Researcher: The target is an HTH-type transcriptional regulator from Bacillales, possibly just one domain of it: MGSNEESKLEEARQEYIESLSETMEMYGLSPSMGRLYGIMFFHEDPMTLDEMRSRTGMSKTSMSTGVRALSRLKLVHKKWQKGVRKDLYEAEHDQFRSFVEFFAQQWEKEIQINRKALAKTEQNLKRLLEEEDISPETTDRIRKDLEKLKEAKRYYAWLERMVDVFESGKIFDLVSIPEDTE

The starting binder is a nanobody, numbered sequentially along its chain: QVQLQESGGGLVQAGGSLRLSCAASGGYDDLRFMGWFRQAPGKEREFVAASRRITGSTYYADSVRGRFTISRDNAKNTVYLEMNSLKPEDTAVYYCAAIEGLFYRYDDEKYYDFWGQGTQVTVSS

Predicted structure:
Amino acid sequence: MGSNEESKLEEARQEYIESLSETMEMYGLSPSMGRLYGIMFFHEDPMTLDEMRSRTGMSKTSMSTGVRALSRLKLVHKKWQKGVRKDLYEAEHDQFRSFVEFFAQQWEKEIQINRKALAKTEQNLKRLLEEEDISPETTDRIRKDLEKLKEAKRYYAWLERMVDVFESGKIFDLVSIPEDTE
Amino acid sequence: QVQLQESGGGLVQAGGSLRLSCAASGGYDDLRFMGWFRQAPGKEREFVAASRRITGSTYYADSVRGRFTISRDNAKNTVYLEMNSLKPEDTAVYYCAAIEGLFYRYDDEKYYDFWGQGTQVTVSS
Repeated sequence: MGSNEESKLEEARQEYIESLSETMEMYGLSPSMGRLYGIMFFHEDPMTLDEMRSRTGMSKTSMSTGVRALSRLKLVHKKWQKGVRKDLYEAEHDQFRSFVEFFAQQWEKEIQINRKALAKTEQNLKRLLEEEDISPETTDRIRKDLEKLKEAKRYYAWLERMVDVFESGKIFDLVSIPEDTE
Repeated sequence: QVQLQESGGGLVQAGGSLRLSCAASGGYDDLRFMGWFRQAPGKEREFVAASRRITGSTYYADSVRGRFTISRDNAKNTVYLEMNSLKPEDTAVYYCAAIEGLFYRYDDEKYYDFWGQGTQVTVSS
């Protein structure tokens, strides 16, 4: 009786669980991790690792790795519950918080990676300009490259302002959260 | 549990320099910002400087811009404050602090989730 009702409920949820899984795959999660997030999205109570494994069929090692990945992205949180000895996890229920966390984190990482590479490339190009037998044509190419790096610096400075707008919550002053959508 | 431990405070003559350190344990990779506040006797605690953990970008109060430099070493989970051209007005207890939570202002102490015990900096004339 309750088992049949649970099956009907799970079937009704499948379309959105599949779309959430596809969305997470776009951002680098494995297919089973995307499904796990979708299943947790609808689950009312925090889940143990064993419960997550039974619903996804994942190995213990894969589940541990996947939960760490979801936690790093702030899509899943560890919970403490009185009287429960095993670790409990639940999905972040605030999708606006999840949106901000995910994109700000991705942009911060993009900035970190590219500023580091940009600084190294700039150093290398400036070193080439100091070489004794460099031709005027090569000098011109290097200077054009340095101009492109200046533009990239401007882009990453702007992108970091976007991170600030997201992480401060100011984005919701600019693009308000709808109150009611019938 | 993030714990912050400051070091490097002390007595220095006006015009001198001092370097503060703050080591984080128990959750450095979850922090968004680490920074410094200070409180002079009889005054409210004020923002000094902060560093964004991931990008290393730095932010300064106007009163210290150009004189103080904040930096971080992610391999050591440590943030540094190099204070140059010190003035008697810089005399204060300096606190290391860190933000983990979302929807914050990096220059507002109420959004900082973790605090060190403070280290005294005294600048003599």

Where does it sit?

Modeller: On a mostly helical, acidic surface that includes the target's Glu101, Glu108, Glu160, Asp164 and Glu167, along with nonpolar Val100, Ile111 and Phe172. All the structures and effects here come from structure prediction, with no binding measurements behind them.

Researcher: Each round edits the parent, the best design so far. What does Tyr106 to Lys do in CDR3?

Modeller: It is predicted to boost binding, and this becomes the parent. The tyrosine has no steady contact, while the lysine just reaches the target's Asp164. A positive charge plausibly suits this acidic area, even with such light contact.

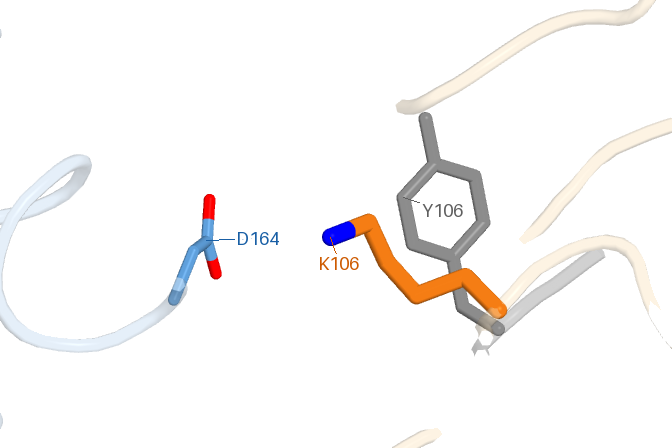
Tyr106 to Lys near Asp164, with the old side chain gray, the new one orange and target residues blue. The close-ups each come from a single predicted structure, whose polar contacts are dashed; the text follows the consensus of the predictions, so the two can differ.

Researcher: And Arg52 to Asp in CDR2, together with Arg105 to His in CDR3?

Modeller: The calculation strongly disfavors the pair, so the parent stays. Arg52 forms salt bridges with the target's Glu108, Glu160, Asp164 and Glu167, while Arg105 has no steady contact. The variant cannot be placed reliably. Aspartate would probably be repelled by those acids, though the edits aren't separated.

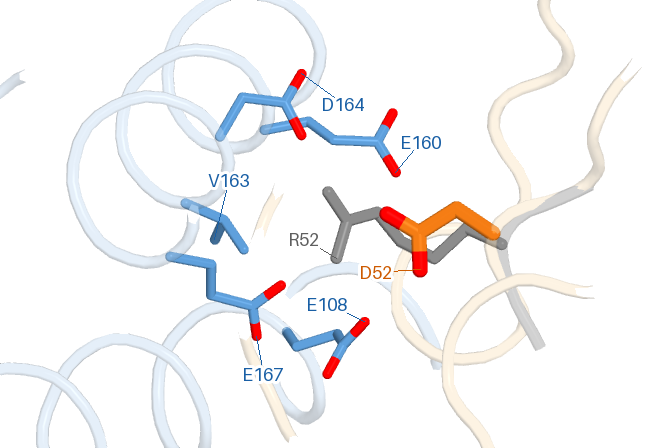
Arg52 to Asp, overlaid on the parent's pose, with target Glu108, Glu160, Asp164 and Glu167.

Researcher: What about Leu102 to Met in CDR3?

Modeller: That is predicted to diminish binding and is dropped. Both side chains lie against the target's Arg97, Val100, Glu101 and Glu167, but the binder's neighboring Phe103 loses contact with Val100. Branched leucine may support the local fit better than flexible methionine.

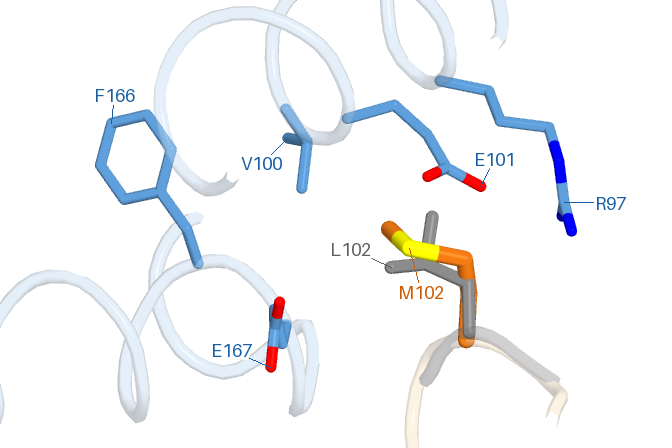
Leu102 to Met with target Arg97, Val100, Glu101 and Glu167.

Researcher: Phe33 to Ile, in CDR1?

Modeller: The calculation favors it, giving a new parent. Neither residue steadily touches the target, so the effect is probably indirect. The binder's Tyr104 gains a backbone-to-backbone hydrogen bond with the target's Glu167, Thr55 settles against Glu108, and Arg52 shifts its packing from Glu108 to Glu160.

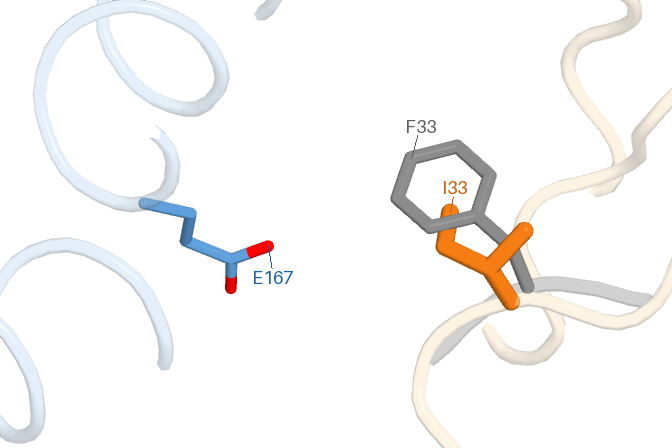
Phe33 to Ile with target Glu167.

Researcher: How does Ser57 to Val fare in CDR2?

Modeller: It is predicted to diminish binding sharply, and the parent stands. Serine hydrogen-bonds to the target's Arg115 and Glu160, whereas valine only rests against Glu160. The binder also loses Arg52's packing on Glu160 and a salt bridge from Lys106 to Asp164. A branched, nonpolar group may crowd this polar spot.

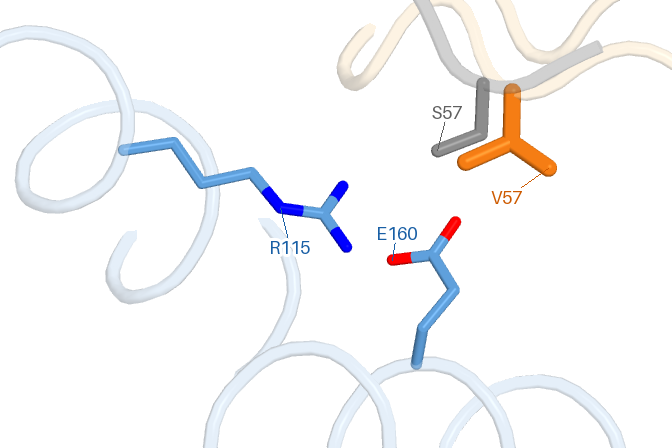
Ser57 to Val with target Arg115 and Glu160.

Researcher: Suppose Thr55 to Met and Tyr59 to Arg come together in CDR2.

Modeller: They are heavily disfavored by the calculation, and neither is kept. Thr55 sits against the target's Glu108, Ile111 and Glu160 and hydrogen-bonds to Glu160, while Tyr59 grazes Glu160 and Asp164. No dependable pose emerges for the variant. Methionine is longer and lacks threonine's hydroxyl, but either edit could be responsible.

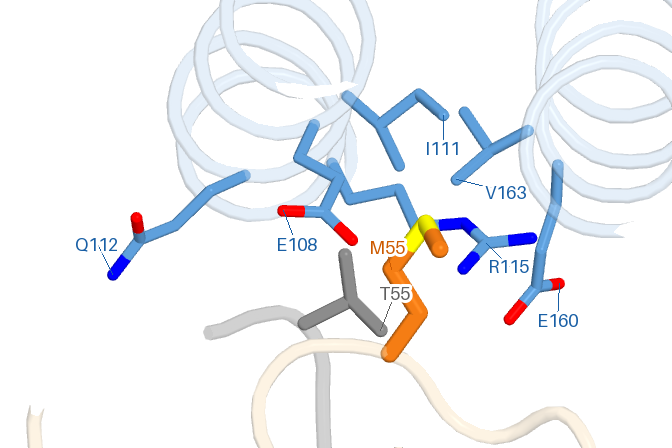
Thr55 to Met with target Glu108, Ile111 and Glu160.

Researcher: What happens with Ile54 to Ser in the same loop?

Modeller: The edit is predicted to diminish binding, so isoleucine stays. It packs against the target's Glu108 and Gln112, with a backbone hydrogen bond to Gln112, and serine keeps only the Glu108 contact. The binder's Ser57 gains packing on Glu160 as Arg52 loses it, and Tyr59 hydrogen-bonds to Asp164, but these changes apparently don't compensate.

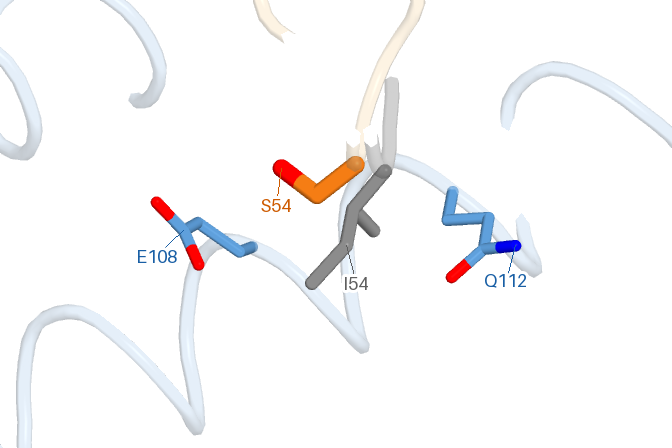
Ile54 to Ser with target Glu108 and Gln112.

Researcher: And Leu102 to Asn?

Modeller: The calculation strongly disfavors it, and it is discarded. Leucine's contacts with the target's Arg97, Val100, Glu101 and Glu167 give way to an uncertain pose. Asparagine is similar in size but polar, suggesting that this spot needs hydrophobic packing against the valine and the carbon stems of the charged residues.

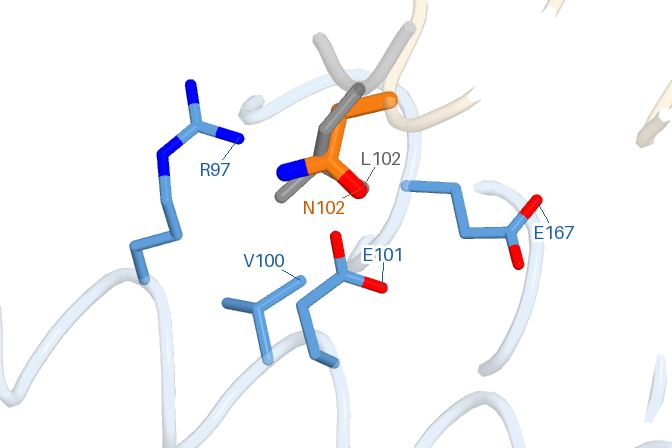
Leu102 to Asn, overlaid on the parent's pose, with target Arg97, Val100, Glu101 and Glu167.

Researcher: Next door, what does Phe103 to Ser do?

Modeller: It is predicted to diminish binding greatly, leaving the parent unchanged. The ring covers the target's Arg97, Val100, Ser168, Gly169 and Phe172, while its backbone hydrogen-bonds to that of Glu167. With serine, the model finds no convincing placement, probably because so small a group leaves that patch uncovered.

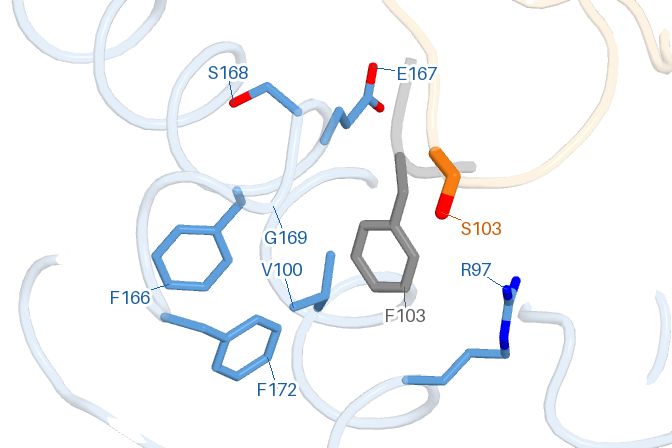
Phe103 to Ser, overlaid on the parent's pose, with target Val100, Glu167, Gly169 and Phe172.

Researcher: How about Ile54 to His?

Modeller: It is strongly disfavored by the calculation and isn't kept. Histidine still packs against the target's Glu108 and Gln112, and a hydrogen bond to Gln112 replaces the backbone one. As with serine here, the binder's Arg52 loses its packing on Glu160. These modest changes don't explain so large a drop.

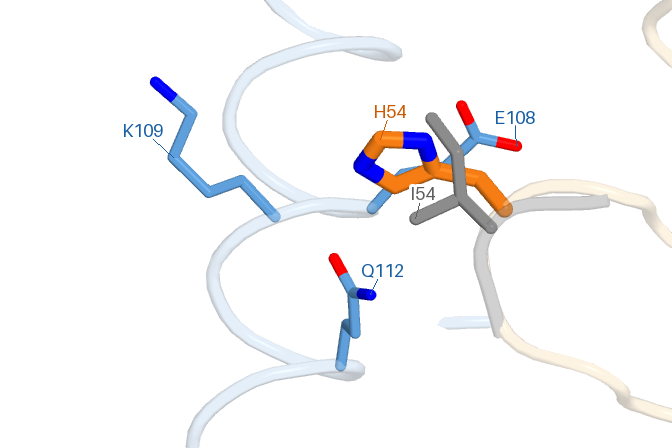
Ile54 to His with target Glu108, Lys109 and Gln112.

Researcher: And Phe103 to His?

Modeller: This is predicted to diminish binding severely, so phenylalanine remains. The parent's contacts around the target's Val100 and Phe172 have no trustworthy counterpart, because the variant's pose is uncertain. A ring alone seems insufficient when it is smaller and more polar.

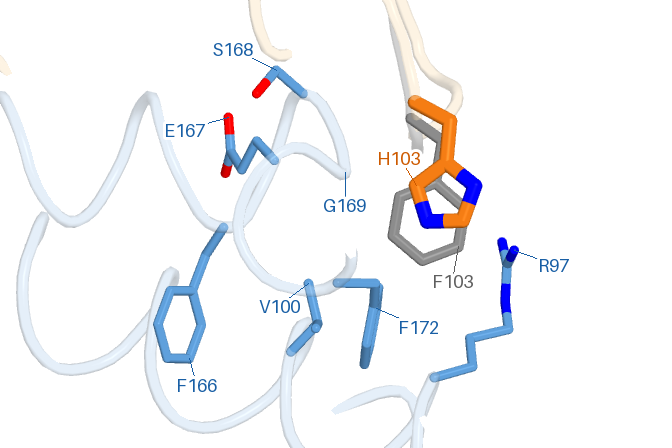
Phe103 to His with target Val100, Glu167, Gly169 and Phe172.

Researcher: What comes of Asp30 to Glu in CDR1, with Ser57 to Gly?

Modeller: Together they are predicted to boost binding, and both enter the parent. Asp30 only brushes the target's Lys74, while the longer glutamate makes a salt bridge. Glycine gives up serine's hydrogen bonds to Arg115 and Glu160, but the binder's Tyr59 now packs against Asp164 and hydrogen-bonds to it, and Arg52's packing returns from Glu160 to Glu108. Neither edit can be credited alone, though valine's earlier trouble now looks more like bulk than lost hydrogen bonds.

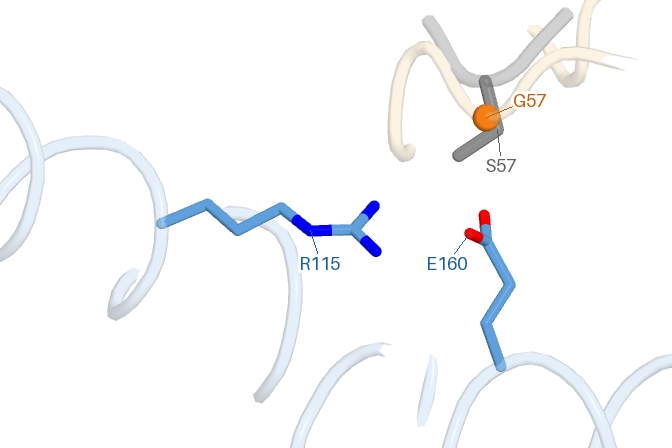
Ser57 to Gly with target Arg115 and Glu160.

Researcher: Lys106 to Phe?

Modeller: The calculation disfavors it by a wide margin, and lysine stays. Its salt bridge with the target's Asp164 disappears, phenylalanine finds no steady partner, and the binder's Arg52 stops packing against Glu108. Taken with the original tyrosine, this suggests that charge serves better here than an aromatic ring.

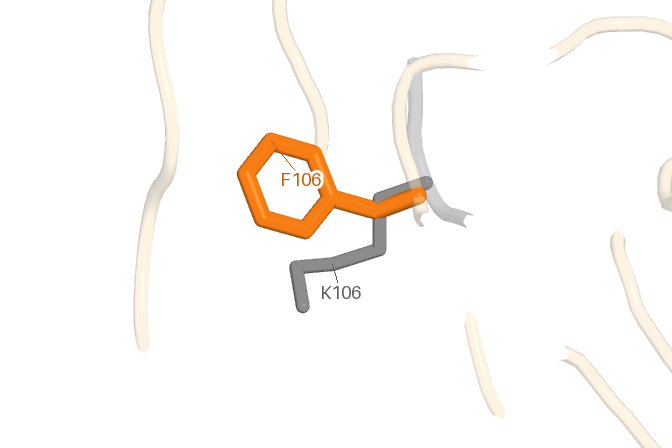
Lys106 to Phe, with the old binder overlaid on the new pose and no target residue near enough to draw.

Researcher: What does Arg52 to His do?

Modeller: It is predicted to diminish binding greatly and is set aside. Histidine packs against the target's Glu108 and hydrogen-bonds to Glu108 and Glu167, but all of arginine's salt bridges go. The binder's Arg32 gains contacts with those same glutamates, and Thr55 gains a backbone hydrogen bond to Arg115. Even so, a short, mostly neutral side chain seems a poor substitute amid so many acids.

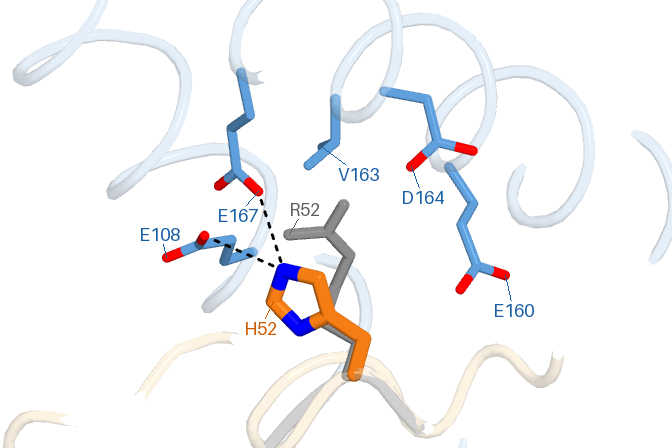
Arg52 to His with target Glu108, Glu160, Asp164 and Glu167.

Researcher: And Phe103 to Thr?

Modeller: Threonine is heavily disfavored by the calculation, so the parent holds. Phenylalanine here lies against the target's Val100, Gly169 and Phe172, whereas the variant has no reliable pose. Like serine, threonine is probably too small and polar.

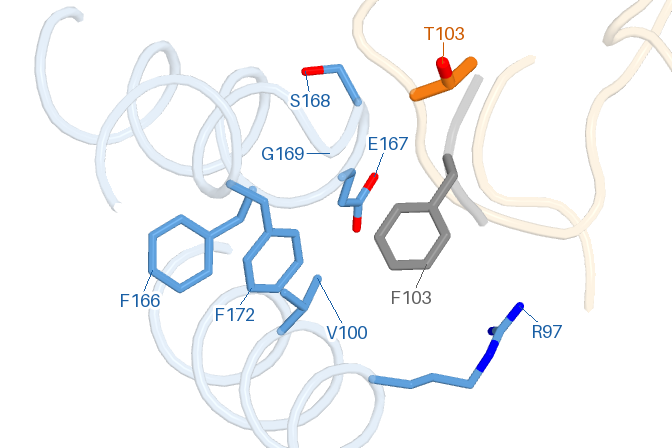
Phe103 to Thr, overlaid on the parent's pose, with target Val100, Glu167, Gly169 and Phe172.

Researcher: What about Leu31 to Ile in CDR1?

Modeller: Predicted binding is essentially unchanged, and the parent keeps leucine. Neither residue makes steady contact with the target, which fits a neutral exchange of similar side chains.

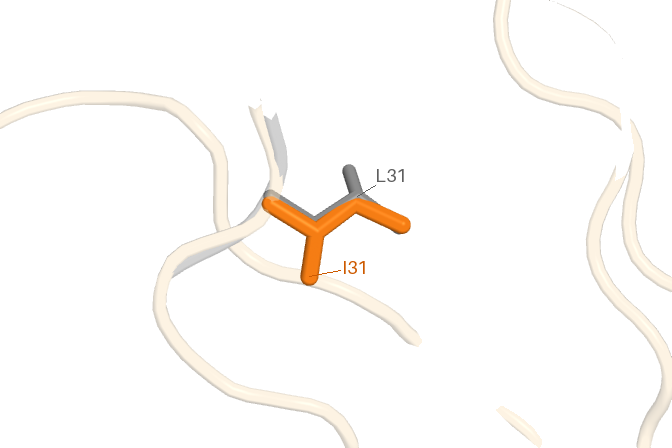
Leu31 to Ile, with no target residue near enough to draw.

Researcher: How does Phe103 to Met fare?

Modeller: The calculation strongly disfavors it, and it is dropped. Methionine reaches the target's Val100 and Phe172 but loses Gly169 and the backbone hydrogen bond with Glu167. The binder's Leu102 also comes away from Arg97 and Val100, and Glu30 loses its salt bridge with Lys74. Hydrophobicity apparently isn't enough without the broad, flat ring.

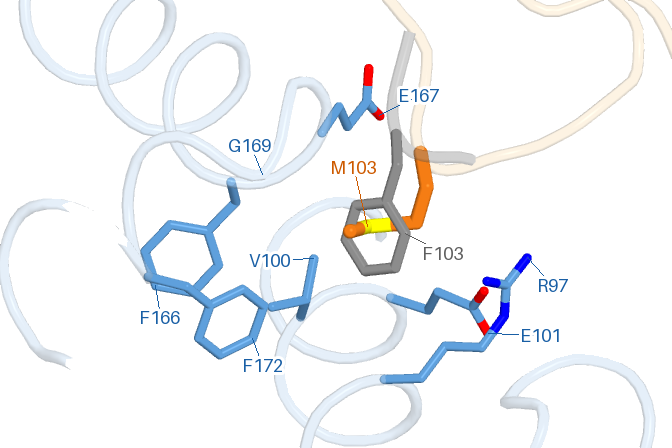
Phe103 to Met with target Val100, Glu167, Gly169 and Phe172.

Researcher: And Leu102 to Ser?

Modeller: It is predicted to diminish binding sharply, so leucine stays. Serine trades the packing against the target's Arg97, Val100, Glu101 and Glu167 for a hydrogen bond to Glu101, and the binder's Glu30 loses its bridge to Lys74. As with asparagine, polarity seems no replacement for nonpolar bulk.

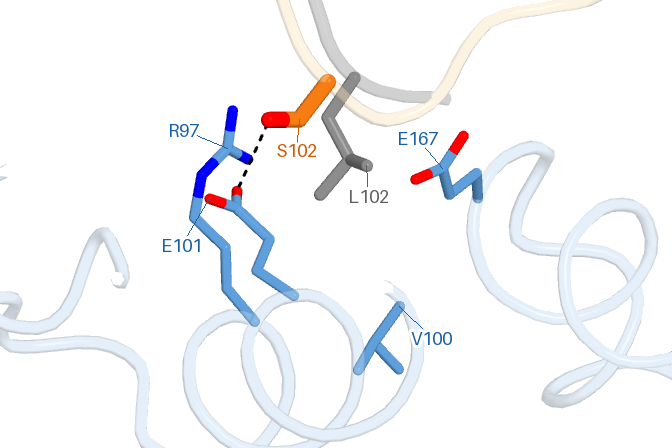
Leu102 to Ser with target Arg97, Val100, Glu101 and Glu167.

Researcher: Which design comes out best overall?

Modeller: The one carrying Asp30 to Glu, Phe33 to Ile, Ser57 to Gly and Tyr106 to Lys. The calculation favors it greatly over the start, with moderate confidence in its interface. Its sequence is: QVQLQESGGGLVQAGGSLRLSCAASGGYDELRIMGWFRQAPGKEREFVAASRRITGGTYYADSVRGRFTISRDNAKNTVYLEMNSLKPEDTAVYYCAAIEGLFYRKDDEKYYDFWGQGTQVTVSS

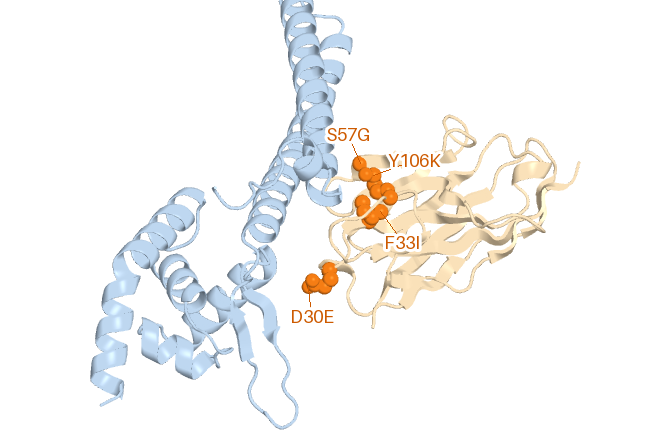
The final complex, with the target pale blue, the binder pale orange and the changed side chains as orange spheres.

Researcher: So what does this target want from a binder?

Modeller: The predictions favor positive charge facing its acids: the binder's Arg52 among Glu108, Glu160, Asp164 and Glu167, and Lys106 at Asp164. Arg32, never varied, pairs with Glu101 and Glu167. They also favor closely fitted hydrophobic residues, with Leu102 against the target's Val100, Phe103 against Val100 and Phe172, and Ile54 against Glu108 and Gln112.

Hydrogen bonds from the binder's Thr55 to Glu160, Tyr59 to Asp164, and Phe103 and Tyr104 to Glu167 support this core. Away from direct contact, isoleucine is preferred to phenylalanine at binder position 33, while Glu30 and Gly57 are favored as a pair.

On these predictions, avoid removing the binder's charge at 52 or 106, adding branched bulk at 57, or putting polar residues at 54, 102 or 103. Even methionine falls short at 102 and 103, so shape appears to matter alongside hydrophobicity.